# Notes on a minibinder against the transporter accessory protein PhoU

## The surface being covered

The target is PhoU, the phosphate-specific transport system accessory protein from Candidatus Izimaplasma. The binder covers a broad face built mostly from target helices, with one short loop at its edge. Part of that face is greasy, part carries closely spaced charges of both signs, and a second greasy patch lies beyond. The structures here are modelled, and the outcomes come from predicted interface scores, not from measured affinities.

Target sequence: MTNRKHFVDELNDLNNKVILMGEQVYNSYVKLISVCKAKDMDLAQQIMEQDKLINELEVSINVDAYLLIAKQCPVASDLRRIITALKISNELERIADYTVNIAKYFVKTRNNDQQFLDRIVTLASFVMEMLEGIMEAFEREDVALALKVNDADEELDEEYETYVVDLMKIAKTASDEETEVAMRALLALKQIERAGDHVTNIAENIVYLVNGKRVELN

Starting binder, the first parent sequence: MRESAPEQFFRRAASKFNPEQAELFNEYMDYLEDRRKNRKARDDDDEFLFALFDDDDFDDLRRRRR

Backbone model:
Amino acid sequence: MTNRKHFVDELNDLNNKVILMGEQVYNSYVKLISVCKAKDMDLAQQIMEQDKLINELEVSINVDAYLLIAKQCPVASDLRRIITALKISNELERIADYTVNIAKYFVKTRNNDQQFLDRIVTLASFVMEMLEGIMEAFEREDVALALKVNDADEELDEEYETYVVDLMKIAKTASDEETEVAMRALLALKQIERAGDHVTNIAENIVYLVNGKRVELN
Amino acid sequence: MRESAPEQFFRRAASKFNPEQAELFNEYMDYLEDRRKNRKARDDDDEFLFALFDDDDFDDLRRRRR
Repeated sequence: MTNRKHFVDELNDLNNKVILMGEQVYNSYVKLISVCKAKDMDLAQQIMEQDKLINELEVSINVDAYLLIAKQCPVASDLRRIITALKISNELERIADYTVNIAKYFVKTRNNDQQFLDRIVTLASFVMEMLEGIMEAFEREDVALALKVNDADEELDEEYETYVVDLMKIAKTASDEETEVAMRALLALKQIERAGDHVTNIAENIVYLVNGKRVELN
Repeated sequence: MRESAPEQFFRRAASKFNPEQAELFNEYMDYLEDRRKNRKARDDDDEFLFALFDDDDFDDLRRRRR
């Protein structure tokens, strides 16, 4: 095996770990939906356990990337690929963090209001669609597919804004206590809406990887 | 300083970079600093929500271990 072929194999292994990390983050959102559909807030503990695996995989990706750089002294084009993997893993960790925030909210409040749970499912489903698309775009280096993530993020943002409008209507006639419960639920939903920004950051990194130029998609 | 051990290793390796490699390194270090600032700002904004959580759960959100 030539030295170049060995390096390419190691780079592919690094990228495969990033794809696996994306799959694990997607699974955290699957678990989030499962908690909502079962109304079993004790299942939220599985999200916290999944997060530990995600964090271990991020550490492994970082270690592999830094060793590859140090031992192979890659030329700039290969260094860009390694740095892109590091950036994407950082964004994926943030996307997973928001499921942990929701899991903590479930354990603490045990909020089982059907409308609230349906809204979690709706927003989480947008993030899952975005994650699936963006990880495929990363694997294939497909800029057009990466840019479609912006359309899905706009839909996620629009959906969340309808919840803000609904709170404003409720606040006109609701008690102070009812308004506070609704505000806390809205802040919990905001966690999922924020995940969309991090998926668009991944899209920017894929465009940078392929084109060599940064773009801003927000 | 809050650089992880992998980041410190990367910084040391970067001492041998040519100008093009150094530009990529500096861009990545700027990216990491921006991520730290954004994480801090969002944690501060979320304080009202996280006041319902215990301290151990809040430490997990910060992702101290790599």

The binder is a 66-residue minibinder. Its helix 1 lies near target residues Y66, I69 and A70. Its long helix 2 runs from the loop at P74, past E91 and R94, to R184 and L187. Each round changes one or two binder residues in the current parent sequence.

## The loop at P74

Round 1 tries Q21E, near the start of helix 2. Binding of PhoU after this substitution is predicted to deteriorate. In the parent sequence, the Q21 side chain hydrogen-bonds to the backbone of target P74 and rests against L79. The model with E21 is too uncertain to read contacts from. Glutamate is close in size to glutamine but charged, so a likely reason is that a charge suits this spot less well. Q21 stays.

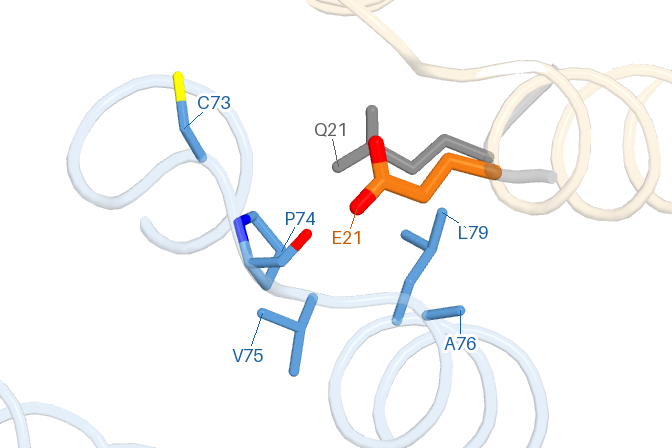
Q21E in close-up, with the old side chain in gray, the new one in orange and target residues C73, P74, V75, A76 and L79 in blue. The close-ups each come from a single predicted structure, whose polar contacts are dashed; only those that persist from model to model count as bonds in the text.

Round 2 pairs Q21E with R65K in helix 3. The binder carrying both is a weaker predicted hit than the running best. R65 has no steady target contact to lose, and its replacement keeps the positive charge. The placement is again uncertain, so the contacts do not explain the result, though Q21E alone has already given the same verdict. The parent sequence is unchanged.

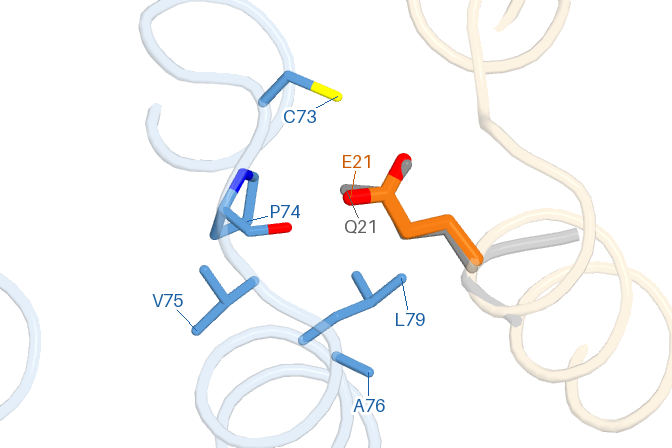
Q21E in close-up, drawn with target residues C73, P74, V75, A76 and L79.

## From Y66 to the R94 patch

Round 3 combines F9Q in helix 1 with R35M in helix 2. After these substitutions, the predicted affinity for the target is higher. F9 lies against Y66, L67 and A70; Q9 keeps only marginal contact with L67, A70 and K71. R35 forms a salt bridge with E91, whereas M35 rests against E91 and R94, and its backbone hydrogen-bonds to R94. Nearby, P6 gains L67 and N38 gains a hydrogen bond to R94. Removing a positive charge near R94 may help, but the pair is not separated. Both substitutions enter the parent sequence.

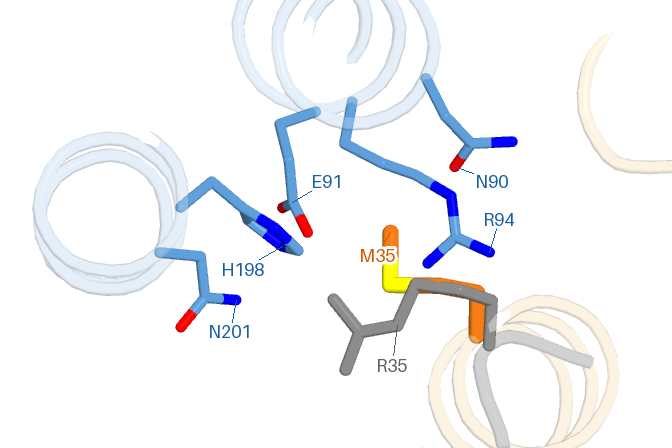
R35M in close-up, with target residues N90, E91, R94, H198 and N201.

Round 4 tests R42E, further along helix 2. It is flagged as probably much tighter than the running best. R42 hydrogen-bonds to Y98 and H198 and has a salt bridge with D197, but it also sits close to the like charge of R194. E42 gives up H198 and D197, keeps the hydrogen bond to Y98, forms a salt bridge with R94 and lies against Y98 and R194. The likely gain is a negative charge between two target arginines. Contacts shift nearby too: F48 reaches M183, while F53 loses T109 and R184. E42 joins the parent sequence.

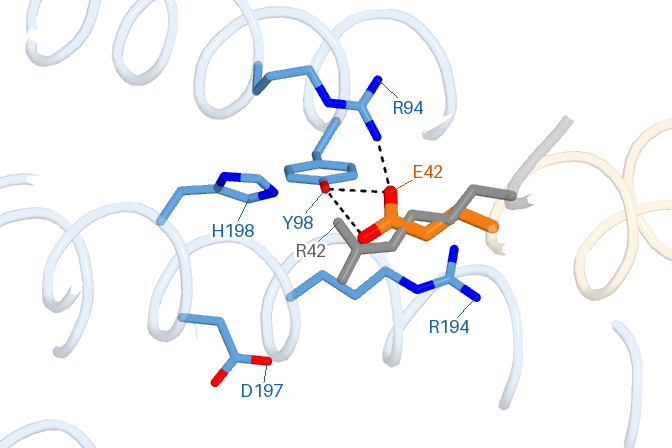
R42E in close-up, with target residues R94, Y98, R194, D197 and H198.

Round 5 puts the arginine back with E42R and adds L52E, near the end of helix 2. For this binder, the pair is predicted to hinder binding. R42 again approaches R194 and loses the salt bridge with R94. L52 rests against Y105 and R184, while E52 has no steady contact. The return to arginine simply reverses round 4, so it probably accounts for at least part of the loss; what L52E adds is unknown. The parent sequence keeps E42 and L52.

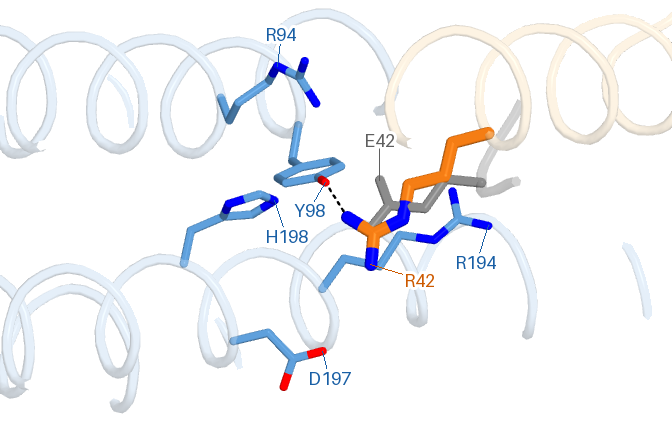
E42R in close-up, with target residues R94, Y98, R194, D197 and H198.

## Helix 3 and the Y66 contact

Round 6 changes R63P in helix 3. Binding is predicted to remain comparable. Neither side chain has a steady target contact, which fits the flat result. Neighboring R64 loses its salt bridge with D97, apparently at little cost. R63 is retained.

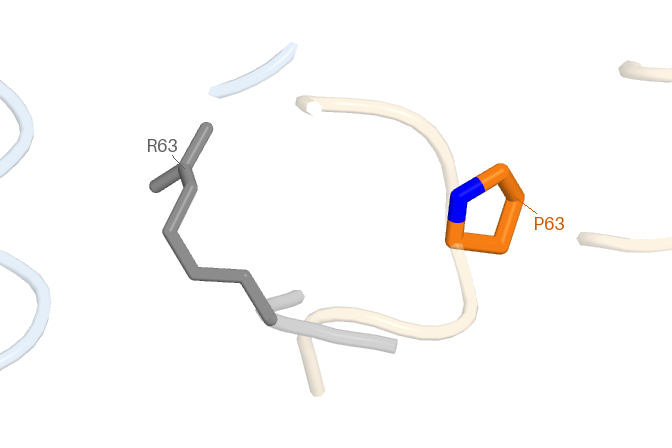
R63P in close-up, with the old binder laid onto the new pose and no target residue near enough to draw.

Round 7 joins F10W in helix 1 to Q21E. The double variant is a weaker predicted hit than the running best. W10 keeps F10's contacts with Y66 and I69 and adds L86. E21 touches A76 and L79 but no longer hydrogen-bonds to the backbone of P74, and L24 loses R80. The lost hydrogen bond is a plausible cause, in line with Q21E alone; the tryptophan's own effect stays hidden. Neither substitution is carried forward.

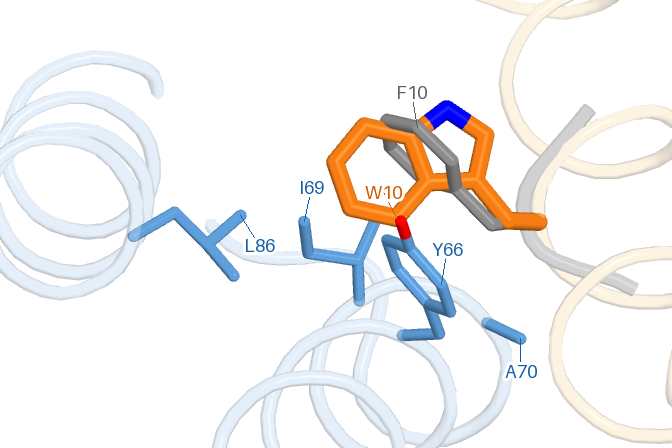
F10W in close-up, with target residues Y66, I69, A70 and L86.

## From K87 to K108

Round 8 makes Y31M and L49E, both in helix 2. After them, the predicted affinity for the target is far lower. Y31 rests against K87, N90 and E91, and hydrogen-bonds to E91 and to the backbone of K87. L49 lies against Y105, L187 and Q191. The new model is too uncertain to show what replaces these contacts. Methionine cannot supply the tyrosine's side-chain hydrogen bonds, and glutamate puts a charge where leucine meets L187, so either could contribute. The parent sequence stands.

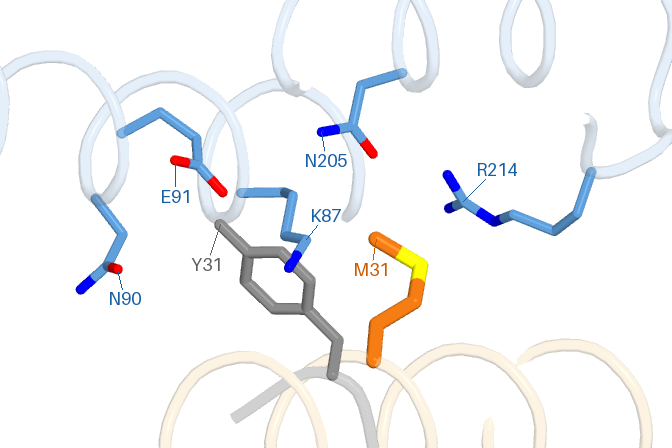
Y31M in close-up, with target residues K87, N90, E91, N205 and R214.

Round 9 tries D54N, in the loop after helix 2. It is flagged as probably indistinguishable from the running best. D54 has a salt bridge with K108, and neutral N54 has no steady contact. The salt bridge between R64 and D97 also disappears. Neither charge pair seems to contribute much to the prediction. D54 stays.

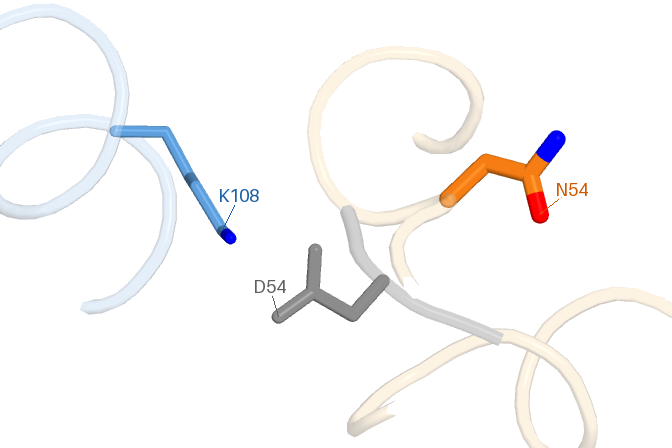
D54N in close-up, with target residue K108.

Round 10 shortens an acid with E27D in helix 2. For this binder, the substitution is predicted to be binding-neutral. E27 hydrogen-bonds to Y208; D27 instead forms salt bridges with K87 and R214. R65 takes over from R64 in pairing with D97. The retained negative charge probably explains the tolerance. The parent sequence keeps E27.

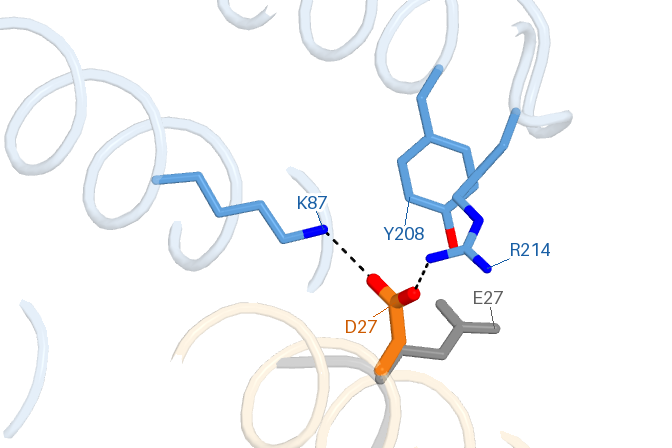
E27D in close-up, with target residues K87, Y208 and R214.

Round 11 repeats E27D and adds M35K. Binding is again predicted to remain comparable. D27 pairs with R214. M35 touches E91, R94 and H198, while K35 keeps only E91, now with a salt bridge. D43 gains a salt bridge with R94, and E42 loses its packing against Y98. The new charge pair may offset the lost contacts. M35 and E27 remain.

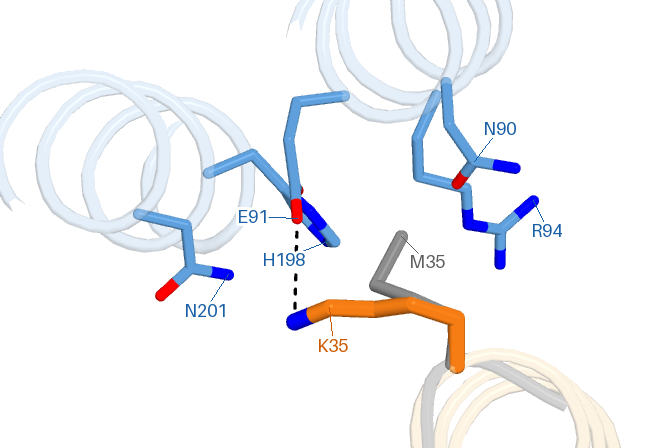
M35K in close-up, with target residues N90, E91, R94, H198 and N201.

## Around R184, Y105 and K104

Round 12 introduces Y31G and L52W in helix 2. This binder is a far weaker predicted hit than the running best. G31 has no side chain to replace the tyrosine's contacts with K87, N90 and E91. W52 stays against R184 but exchanges Y105 for T109. M35 also loses H198, and L49 loses Q191. The emptied space at position 31 is a likely contributor, though the two changes are not separated. Both are dropped.

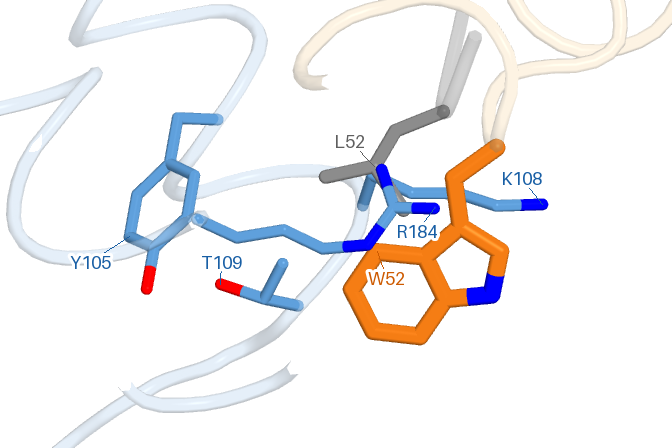
L52W in close-up, with target residues Y105, K108, T109 and R184.

Round 13 removes a charge with D57A in helix 3. After it, the predicted affinity for the target is the same. D57 makes only a glancing contact with K104, and A57 makes none that is steady, so there is little to lose. The parent sequence keeps D57.

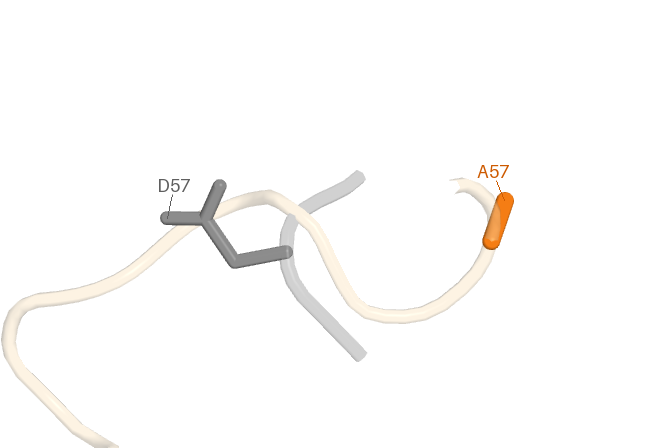
D57A in close-up, with the old binder laid onto the new pose and no target residue near enough to draw.

Round 14 pairs F10Y with L49H. It is flagged as probably much looser than the running best. Y10 still rests against Y66 and I69, but H49 has no steady contact where L49 met Y105, L187 and Q191. The whole pose shifts: F48 loses E180 and M183, P6 loses L67, and D45 gains a salt bridge with R194. Loss of the greasy leucine is the likelier cause, but the pair leaves room for doubt. F10 and L49 stay.

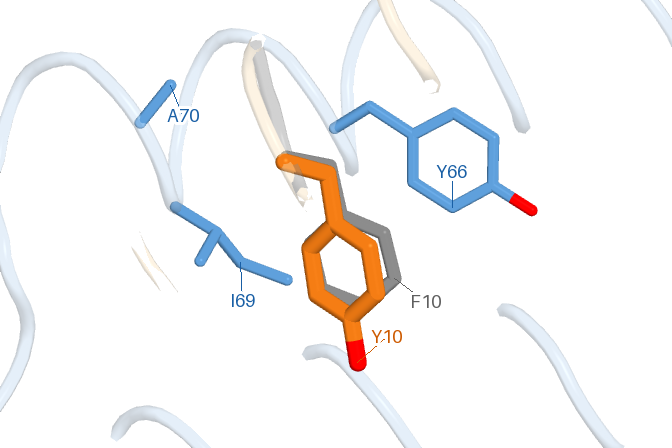
F10Y in close-up, with target residues Y66, I69 and A70.

Round 15 trims an aromatic ring with F53V, in the loop after helix 2. For this binder, it is predicted to be binding-neutral. F53 lies against K104, and V53 against K108 instead. L49 gains A188 while L52 loses Y105. One modest contact seems to stand in for another. F53 is kept.

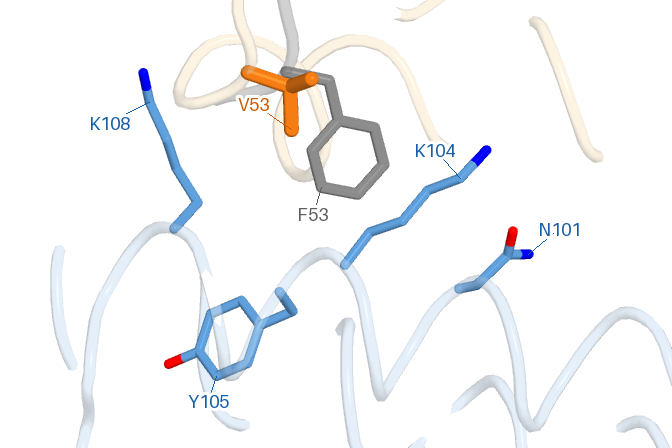
F53V in close-up, with target residues N101, K104, Y105 and K108.

## L79, L187 and D97

Round 16 combines Q21F with F48M, both in helix 2. Binding is predicted to deteriorate. F21 gains contact with C73, V75 and A76 and keeps L79, but loses the hydrogen bond to the backbone of P74. M48 keeps E180, M183 and R184, along with its backbone hydrogen bond to R184, but loses L187. In helix 1, P6 loses V63 and L67, and A13 loses A70. The larger side chain at 21 may disturb helix 1, though F48M could share the blame. The parent sequence is unchanged.

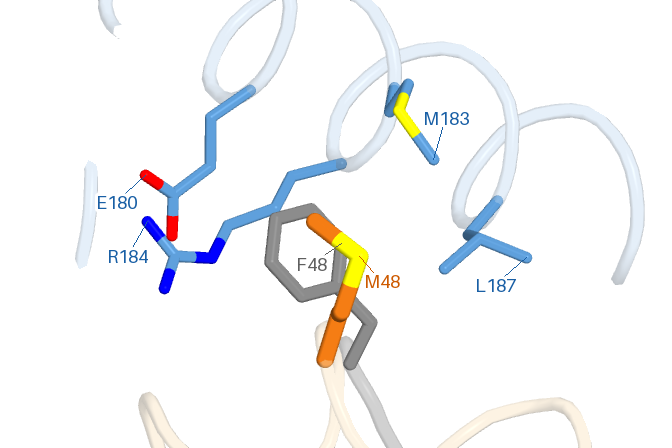
F48M in close-up, with target residues E180, M183, R184 and L187.

Round 17 tests F10S with R64F. The double variant is a weaker predicted hit than the running best. S10 still touches Y66 and I69, but with a smaller, polar side chain. F64 has no steady contact, so the salt bridge of R64 with D97 is gone, and F17 loses I69. That salt bridge also vanishes in several neutral rounds, which makes the loss of the aromatic ring at 10 the likelier cause. Neither change is kept.

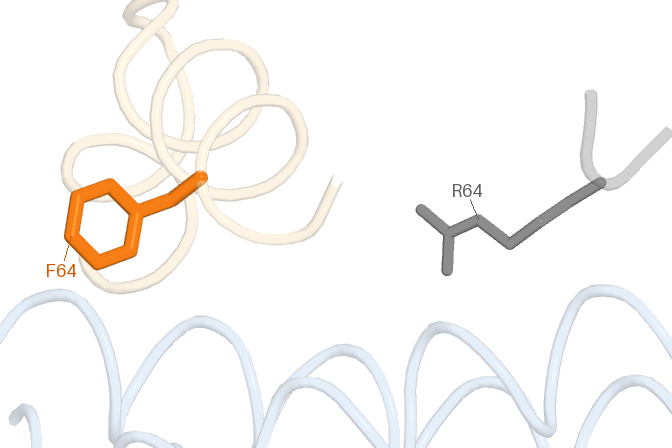
R64F in close-up, with the old binder laid onto the new pose and no target residue near enough to draw.

The overall best is therefore the binder from round 4, which carries F9Q, R35M and R42E and is predicted to be far better than the start.

Best binder: MRESAPEQQFRRAASKFNPEQAELFNEYMDYLEDMRKNRKAEDDDDEFLFALFDDDDFDDLRRRRR

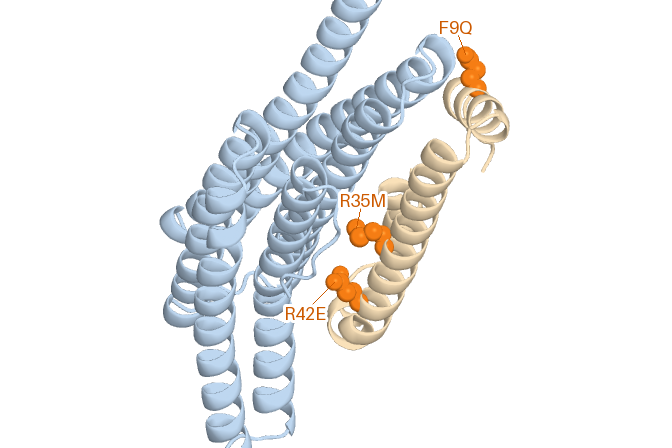
The whole complex, with the target in pale blue, the binder in pale orange and the side chains that differ from the start as orange spheres.

## What this target wants from a binder

The clearest preference is at binder position 42, where the predictions favor a negative charge beside target R94 and R194, and disfavor arginine. Position 21 favors glutamine, whose side chain reaches the backbone of P74: glutamate fails there alone, and phenylalanine fails in a pair.

Other positions are less certain because their changes came in pairs. Y31 appears to matter for its contacts with K87, N90 and E91, since both rounds that replace it fall far. L49 seems to want a greasy side chain against L187, as glutamate and histidine both appear in large losses. Leucine at 52 and an aromatic at 10 look like safe choices, but no round isolates either. Q9 and M35 arrive together in a gain, and lysine at 35 is also tolerated alongside E27D.

Position 27 accepts either acid near R214. Positions 53, 54, 57 and 63 tolerate the single changes tried, so they offer little leverage. The predictions favor matching charge around R94 and R194, keeping the contacts of Y31 and L49, and avoiding added positive charge at 42 or a charged side chain at 21.